# Side-chain swaps in a nanobody against an EthD domain protein

A glutamate sits on a helix of the target, an EthD domain-containing protein from Verrucomicrobiota, offering a negative charge beside a patch of nonpolar side chains. The binder is a nanobody, numbered sequentially along its chain. All structures and binding outcomes here are computed, not measured.

Target sequence: MIKLVYCVHRKRGMSSDEFSTYWKEKHGPLVETCATALKAQRYVQSHLLESPLNEVARGGRGAAGAFDGITEIWWNSHEELVAAMQTPEGVSAHEKLIEDEARFCDLSRSSIFLTQEHTIFDCEEA

Starting nanobody: DVQLVESGGGLVQPGGSLRLSCAASESIAGIFLLAWYRQGPGEQRELVAVISDDGTANYADSVKGRFTISRDNAKNMVYLLMSNLRPEDTAVYYCNRPGWRPWGQGTQVTVSS

Folding the sequences together gives this model.
């Protein structure tokens, strides 16, 4: 499987609560309606958790500040994603999502890229 | 950024043909998707055809079998050959990369007897 990772900053002038609410309650359902056209198999939103542990994670490393959230979308394969994007319905779905993202995301400060997962370990209970 | 300029529109009778052209300001060889859209009076803009960098083309149901999209990477051109035109094909036609802004001026196609 392949995964799109979308590291999101919220639109300027929008509070964290407004951003999280719009993303979950407006944008999320829109993505769900687009899933078939995109051939998307899984969609997960990770909203920034307010925690002093964020500075513990970042501080000693000199890392950049946190994004407001992360979207992850999975496809069965790169070929499936290419096939979806070659169709009018897949392109239209993609365009609907971009248009809606402009309502709550600062796209110029966000990062979007494809990845391939390599599981190093899972802690499973028997 | 790549600028895309549409041309070739005009007045045509039902059943007629037109070829629209889209000239790019830079190389299109590395651009994955290019598309034609149209917007009729009082309507939302809709995608009518899309072509990928490998030449794979796909069409909206309303134009399938009548329209042909093509791209010429050497000339930095995208084309839309429209055949058997109907009054409902009357619209401003736009060329763009899916998801990109701004839109060009478009080219008007009017199908009227």
């Amino acid at each position: 499987m392949i995964k799109l990772v979308y590291c999101v900053h919220r639109k300027r002038g929008m509070s964290s609560d407004e951003f999280s609410t719009y993303w979950k309650e407006k944008h999320g359902p829109l993505v769900e309606t687009c899933a078939t056209a995109l051939k998307a198999q899984r969609y997960v939103q990770s909203h920034l958790l307010e925690s002093p542990l964020n500075e513990v994670a970042r501080g000693g490393r000199g890392a950049a500040g946190a994004f407001d959230g992360i979207t992850e979308i999975w496809w069965n394969s790169h070929e499936e994603l290419v096939a979806a994007m070659q169709t009018p319905e897949g392109v239209s779905a993609h365009e609907k999502l971009i248009e809606d993202e402009a309502r709550f995301c600062d796209l110029s400060r966000s990062s979007i890229f494809l990845t391939q997962e390599h599981t190093i370990f899972d802690c499973e209970e028997a | 950024d790549v600028q895309l300029v549409e041309s070739g529109g005009g007045l045509v009778q039902p059943g007629g043909s037109l070829r629209l052209s889209c000239a790019a300001s830079e190389s299109i060889a590395g651009i994955f998707l290019l598309a034609w859209y149209r917007q009729g009076p009082g309507e939302q803009r809709e995608l009518v055809a899309v072509i990928s960098d490998d030449g794979t083309a796909n069409y909206a149901d309303s134009v399938k079998g009548r329209f042909t999209i093509s791209r010429d990477n050497a000339k930095n051109m995208v084309y839309l050959l429209m055949s058997n035109l109907r009054p409902e094909d009357t619209a401003v036609y736009y060329c763009n990369r899916p998801g990109w802004r701004p839109w060009g001026q478009g080219t008007q196609v009017t199908v009227s007897s």

That glutamate, the target's E95, initially accepts hydrogen bonds from the binder's framework Y37 and the backbone of CDR3's G99. Nearby, the binder's F32 and L33 rest on the target's V82 and M85, L47 covers P88 and V91, and CDR2 meets Q86. Each mutant is compared with the working design, the best so far.

## 1. N58F

In our computational screen, N58F is predicted to weaken binding greatly. The binder's N58, in CDR2, hydrogen-bonds to the target's Q86 backbone and touches Q86 and P88. Phenylalanine adds bulk and cannot make that bond, and the mutant has no reliable placement.

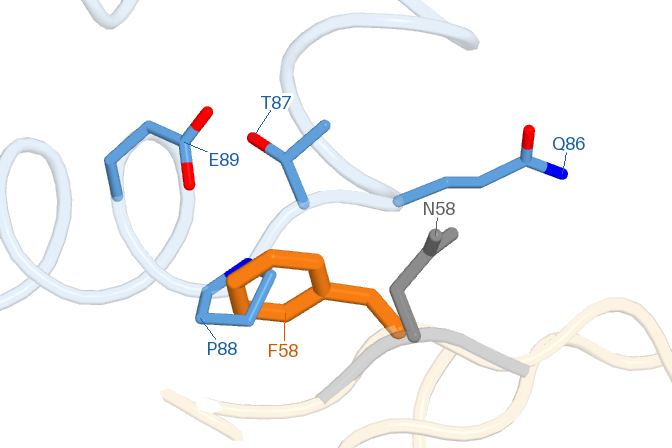
N58F overlaid on the earlier pose near Q86 and P88, with the old side chain gray, the new one orange and target residues blue. These views use one predicted model apiece and draw its polar contacts as dashes; the text counts only contacts that most of the models share.

## 2. F32D

In this binder, F32D sharply reduces predicted binding. The CDR1 phenylalanine lies against the target's V82, whereas the aspartate mutant cannot be docked with confidence. A small, charged group is probably a poor cover for valine.

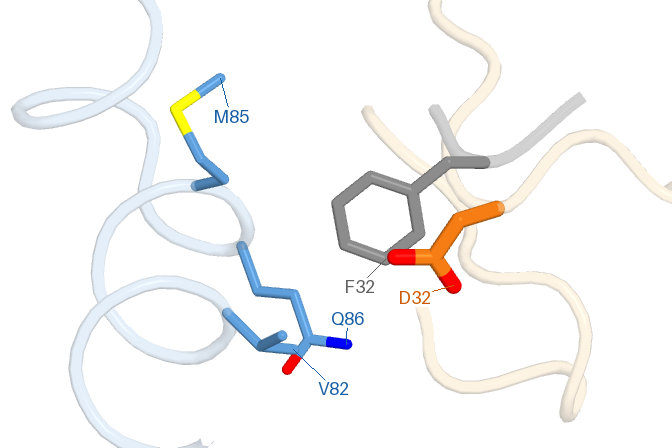
F32D beside the target's V82, M85 and Q86.

## 3. N58W

For N58W, the model expects binding to fall steeply. The asparagine's contacts with the target's Q86 and P88 give way to an uncertain pose. As with phenylalanine, a rigid ring may be hard to accommodate here.

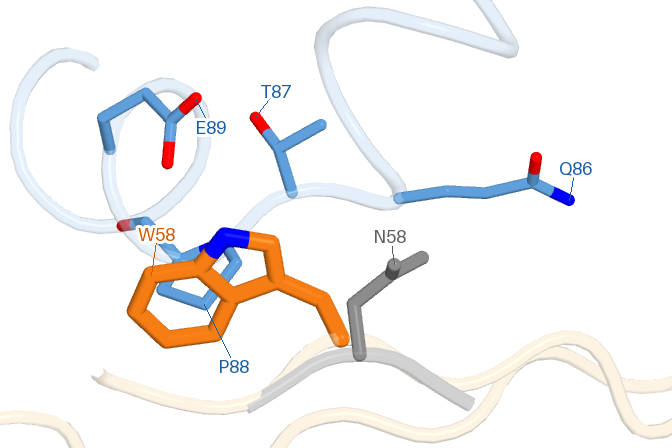
N58W overlaid on the earlier pose near the target's Q86, T87 and P88.

## 4. A29S + F32I

The screen predicts that A29S + F32I weakens binding severely. In CDR1, A29 has no lasting target contact, while F32 meets the target's V82. No dependable complex emerges. Isoleucine may lack the ring's reach, although the swaps are not tested separately.

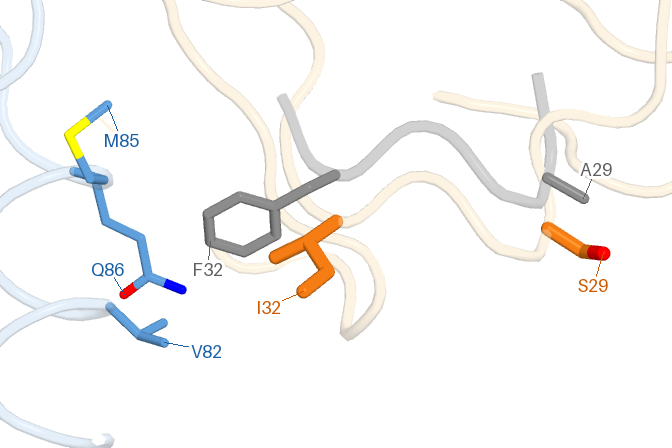
A29S + F32I with the target's V82, M85 and Q86.

## 5. V50I + P98V

V50I + P98V boosts predicted binding and becomes the working design. In CDR2, V50 only grazes the target, but the longer I50 settles against its T87, P88 and V91. In CDR3, valine keeps proline's contact with V91.

The binder's R101 also gains a salt bridge to the target's E95, while S52 and T56 ease away from Q86. Fuller nonpolar packing and the charge pair could both help, and neither swap can take sole credit.

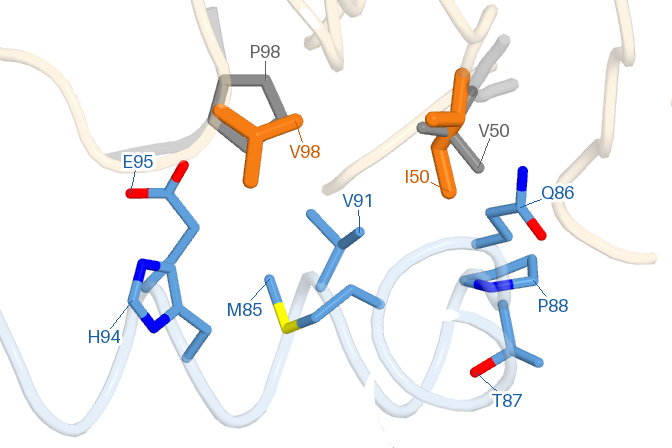
V50I + P98V near the target's T87, P88, V91 and E95.

## 6. R101N

For R101N, the model expects binding to fall. The CDR3 arginine pairs with the target's E95, whereas the shorter, neutral asparagine makes no steady contact. This suggests that the salt bridge contributes.

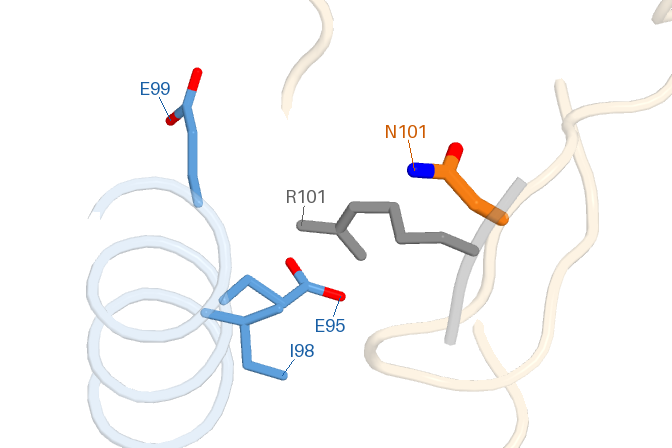
R101N opposite the target's E95, I98 and E99.

## 7. G99F

G99F is predicted to weaken binding. Phenylalanine reaches the target's M85, V91, H94, E95 and I98, but E95 loses both its hydrogen bond from this CDR3 backbone and its salt bridge with the binder's R101. The added packing apparently cannot repay those losses.

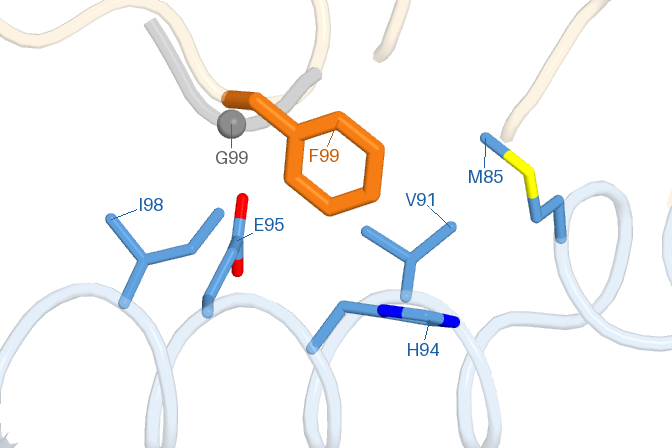
G99F among the target's M85, V91, H94, E95 and I98.

## 8. F32Y

In this binder, F32Y drastically reduces predicted binding. F32 now only brushes the target's V82 and Q86, yet adding a hydroxyl leaves the pose unresolved. Such light contacts do not explain so large a loss.

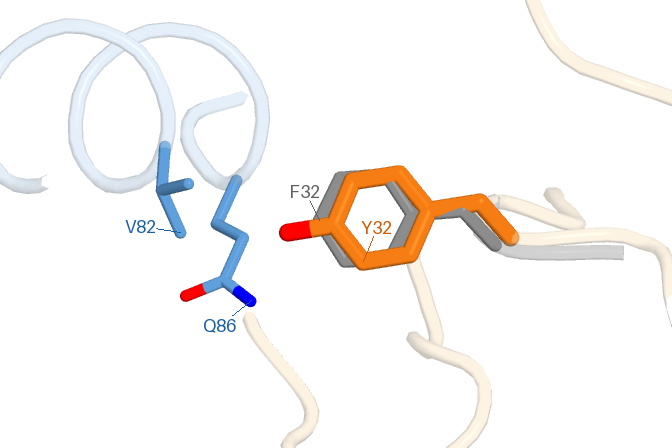
F32Y beside the target's V82 and Q86.

## 9. L33Q + Y59F

For L33Q + Y59F, binding is expected to drop. In CDR1, glutamine trades leucine's packing against the target's M85 for a hydrogen bond to its backbone. CDR2 position 59 skims P88 either way. The binder also loses I50's contact with the target's T87 and R101's salt bridge, so the cost may be spread across the interface.

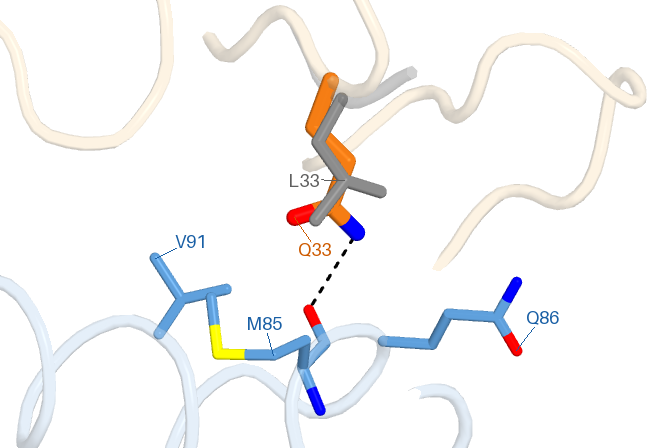
L33Q near the target's M85, Q86 and V91.

## 10. N58K

Our screen predicts that N58K strengthens binding, and it joins the working design. Lysine gives up the hydrogen bond to the target's Q86 backbone and lies against P88. The binder's F32 gains contact with Q86, while I50 loses P88.

The hydrogen bond is evidently dispensable. A slender, flexible chain may fit beside the proline where rings do not.

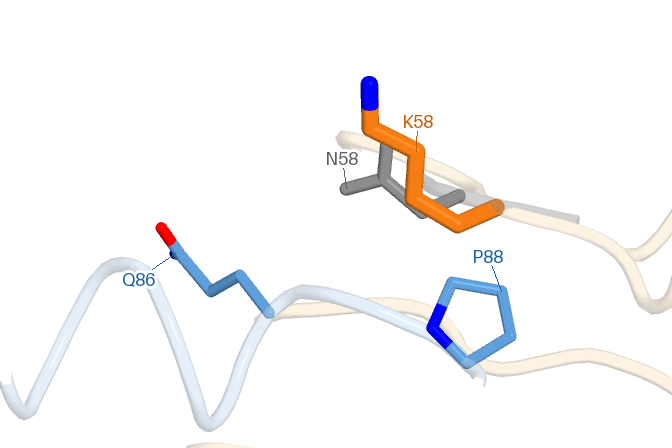
N58K beside the target's Q86 and P88.

## 11. S52I + V98Q

S52I + V98Q cuts predicted binding sharply. Beforehand, S52 in CDR2 lightly touches the target's Q86, and the binder's V98 rests on V91. The mutant finds no trustworthy pose. Crowding at 52 or a polar amide against V91 could be responsible.

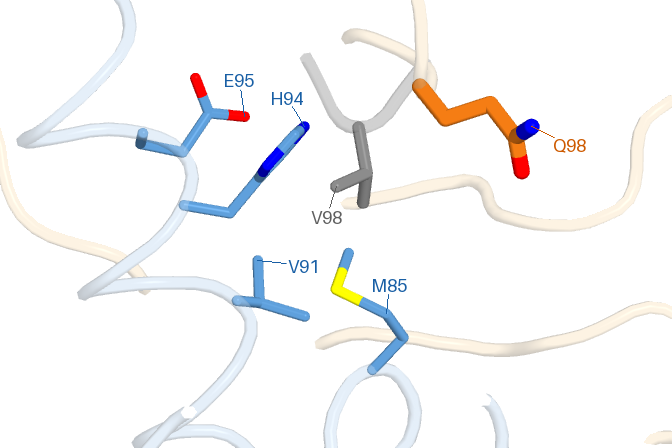
V98Q overlaid on the earlier pose near the target's V91, H94 and E95.

## 12. K58Y

For K58Y, the model expects binding to fall a long way. Lysine's contact with the target's P88 is replaced by an ill-defined complex. Tyrosine fares like phenylalanine and tryptophan, strengthening the inference that rings fit poorly here.

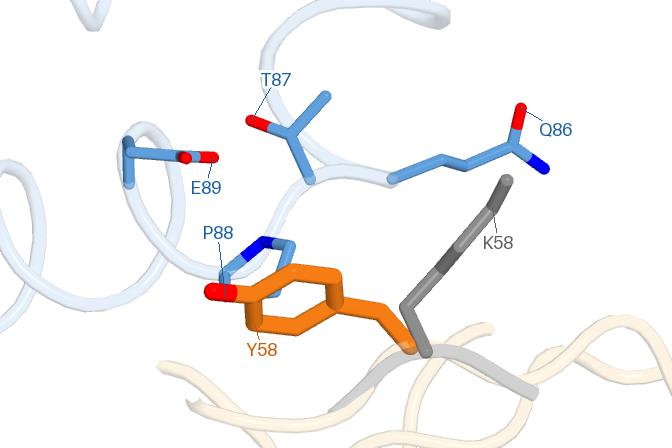
K58Y overlaid on the earlier pose near the target's Q86, T87 and P88.

## 13. F32W + A57P

F32W + A57P is predicted to strengthen binding, and both swaps enter the working design. Where F32 meets only the target's Q86, tryptophan spans V82, M85 and Q86. The binder's R101 gains contact with the target's I98, while I50 withdraws from Q86 and T87.

The broader ring is a plausible source of the gain. Position 57 has no steady target contact before or after, but proline could help by stiffening CDR2.

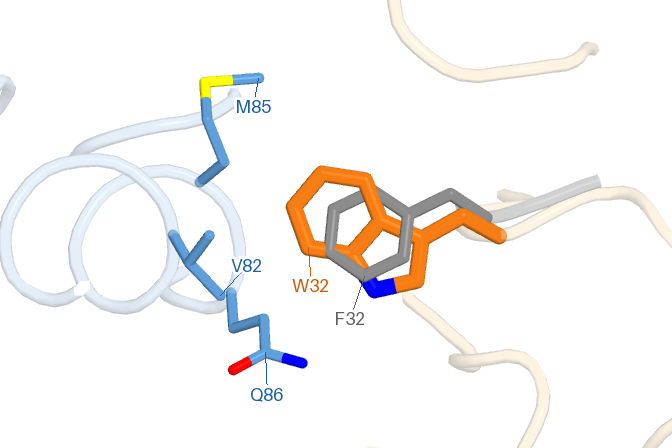
F32W against the target's V82, M85 and Q86.

## 14. I50R + R101A

In this binder, I50R + R101A greatly reduces predicted binding. I50 covers the target's P88 and V91, while R101 now bridges to its E95 and E99 and leans on I98. The mutant cannot be placed reliably. One swap brings charge to a nonpolar patch and the other removes a paired charge, so either could hurt.

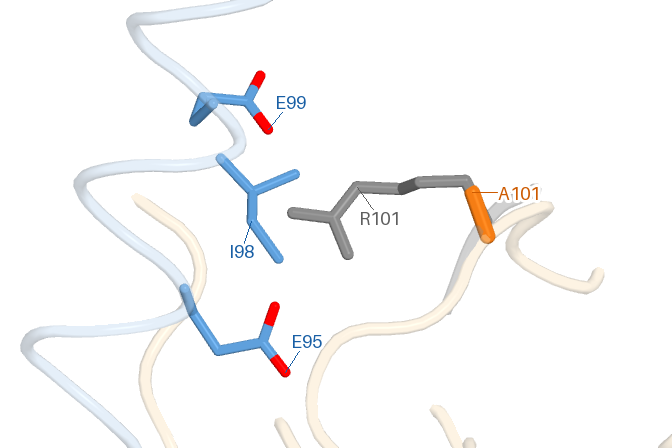
R101A overlaid on the earlier pose near the target's E95, I98 and E99.

## 15. L33M + Y59G

For L33M + Y59G, the model expects binding to decline. Residue 33 shifts from the target's M85 to Q86, and position 59 still only grazes P88. The binder's I50 regains Q86 and T87, and K58 hydrogen-bonds to the Q86 backbone. Losing leucine's fit against M85, or loosening CDR2 with glycine, may outweigh these additions.

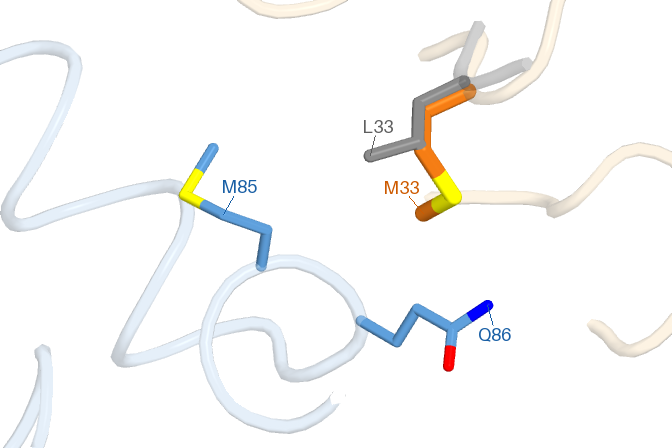
L33M beside the target's M85 and Q86.

## 16. G99H

In our screen, G99H is predicted to weaken binding greatly. Histidine contacts the target's V91, H94, E95 and I98, but the backbone hydrogen bond to E95 disappears. The binder's R101 loses E95 and I98, and L33 slides from M85 to Q86. As with phenylalanine, a ring here seems to displace more useful contacts.

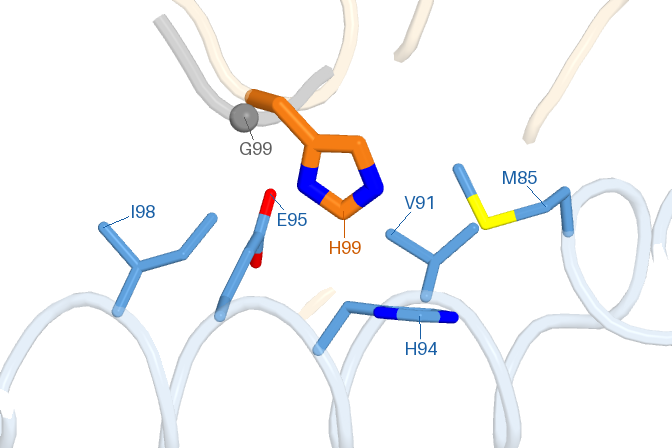
G99H among the target's V91, H94, E95 and I98.

## The resulting design

The best design is mutant 13, carrying F32W + V50I + A57P + N58K + P98V. It is predicted to bind far better than the starting nanobody, with a confidently modelled interface.

Final sequence: DVQLVESGGGLVQPGGSLRLSCAASESIAGIWLLAWYRQGPGEQRELVAIISDDGTPKYADSVKGRFTISRDNAKNMVYLLMSNLRPEDTAVYYCNRVGWRPWGQGTQVTVSS

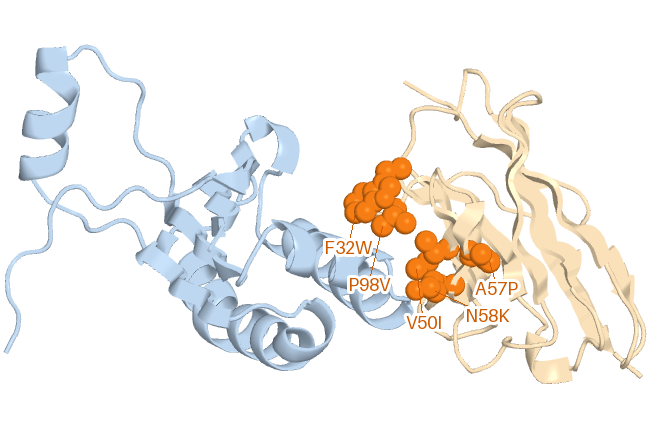
The final complex, with the target pale blue, the binder pale orange and side chains that differ from the start as orange spheres.

## What this target wants

The predictions favor nonpolar cover beside a well-satisfied glutamate. The target's V82, M85 and Q86 suit a broad ring at binder position 32, with tryptophan in the best design and leucine at 33. Its P88 and V91 suit aliphatic side chains, here the binder's L47, I50 and V98, with a flexible lysine at 58.

Around the target's E95, the favored arrangement keeps hydrogen bonds from the binder's Y37 and G99 backbone, plus an arginine at 101 that also reaches the target's I98 and E99.

The predictions disfavor rings at binder positions 58 and 99, aspartate or tyrosine at 32, and loss of R101. Paired swaps also suggest caution with isoleucine at 32, replacing L33, or polar groups at 50 and 98. Extra contacts do not appear to pay when they cost the interactions with the target's E95.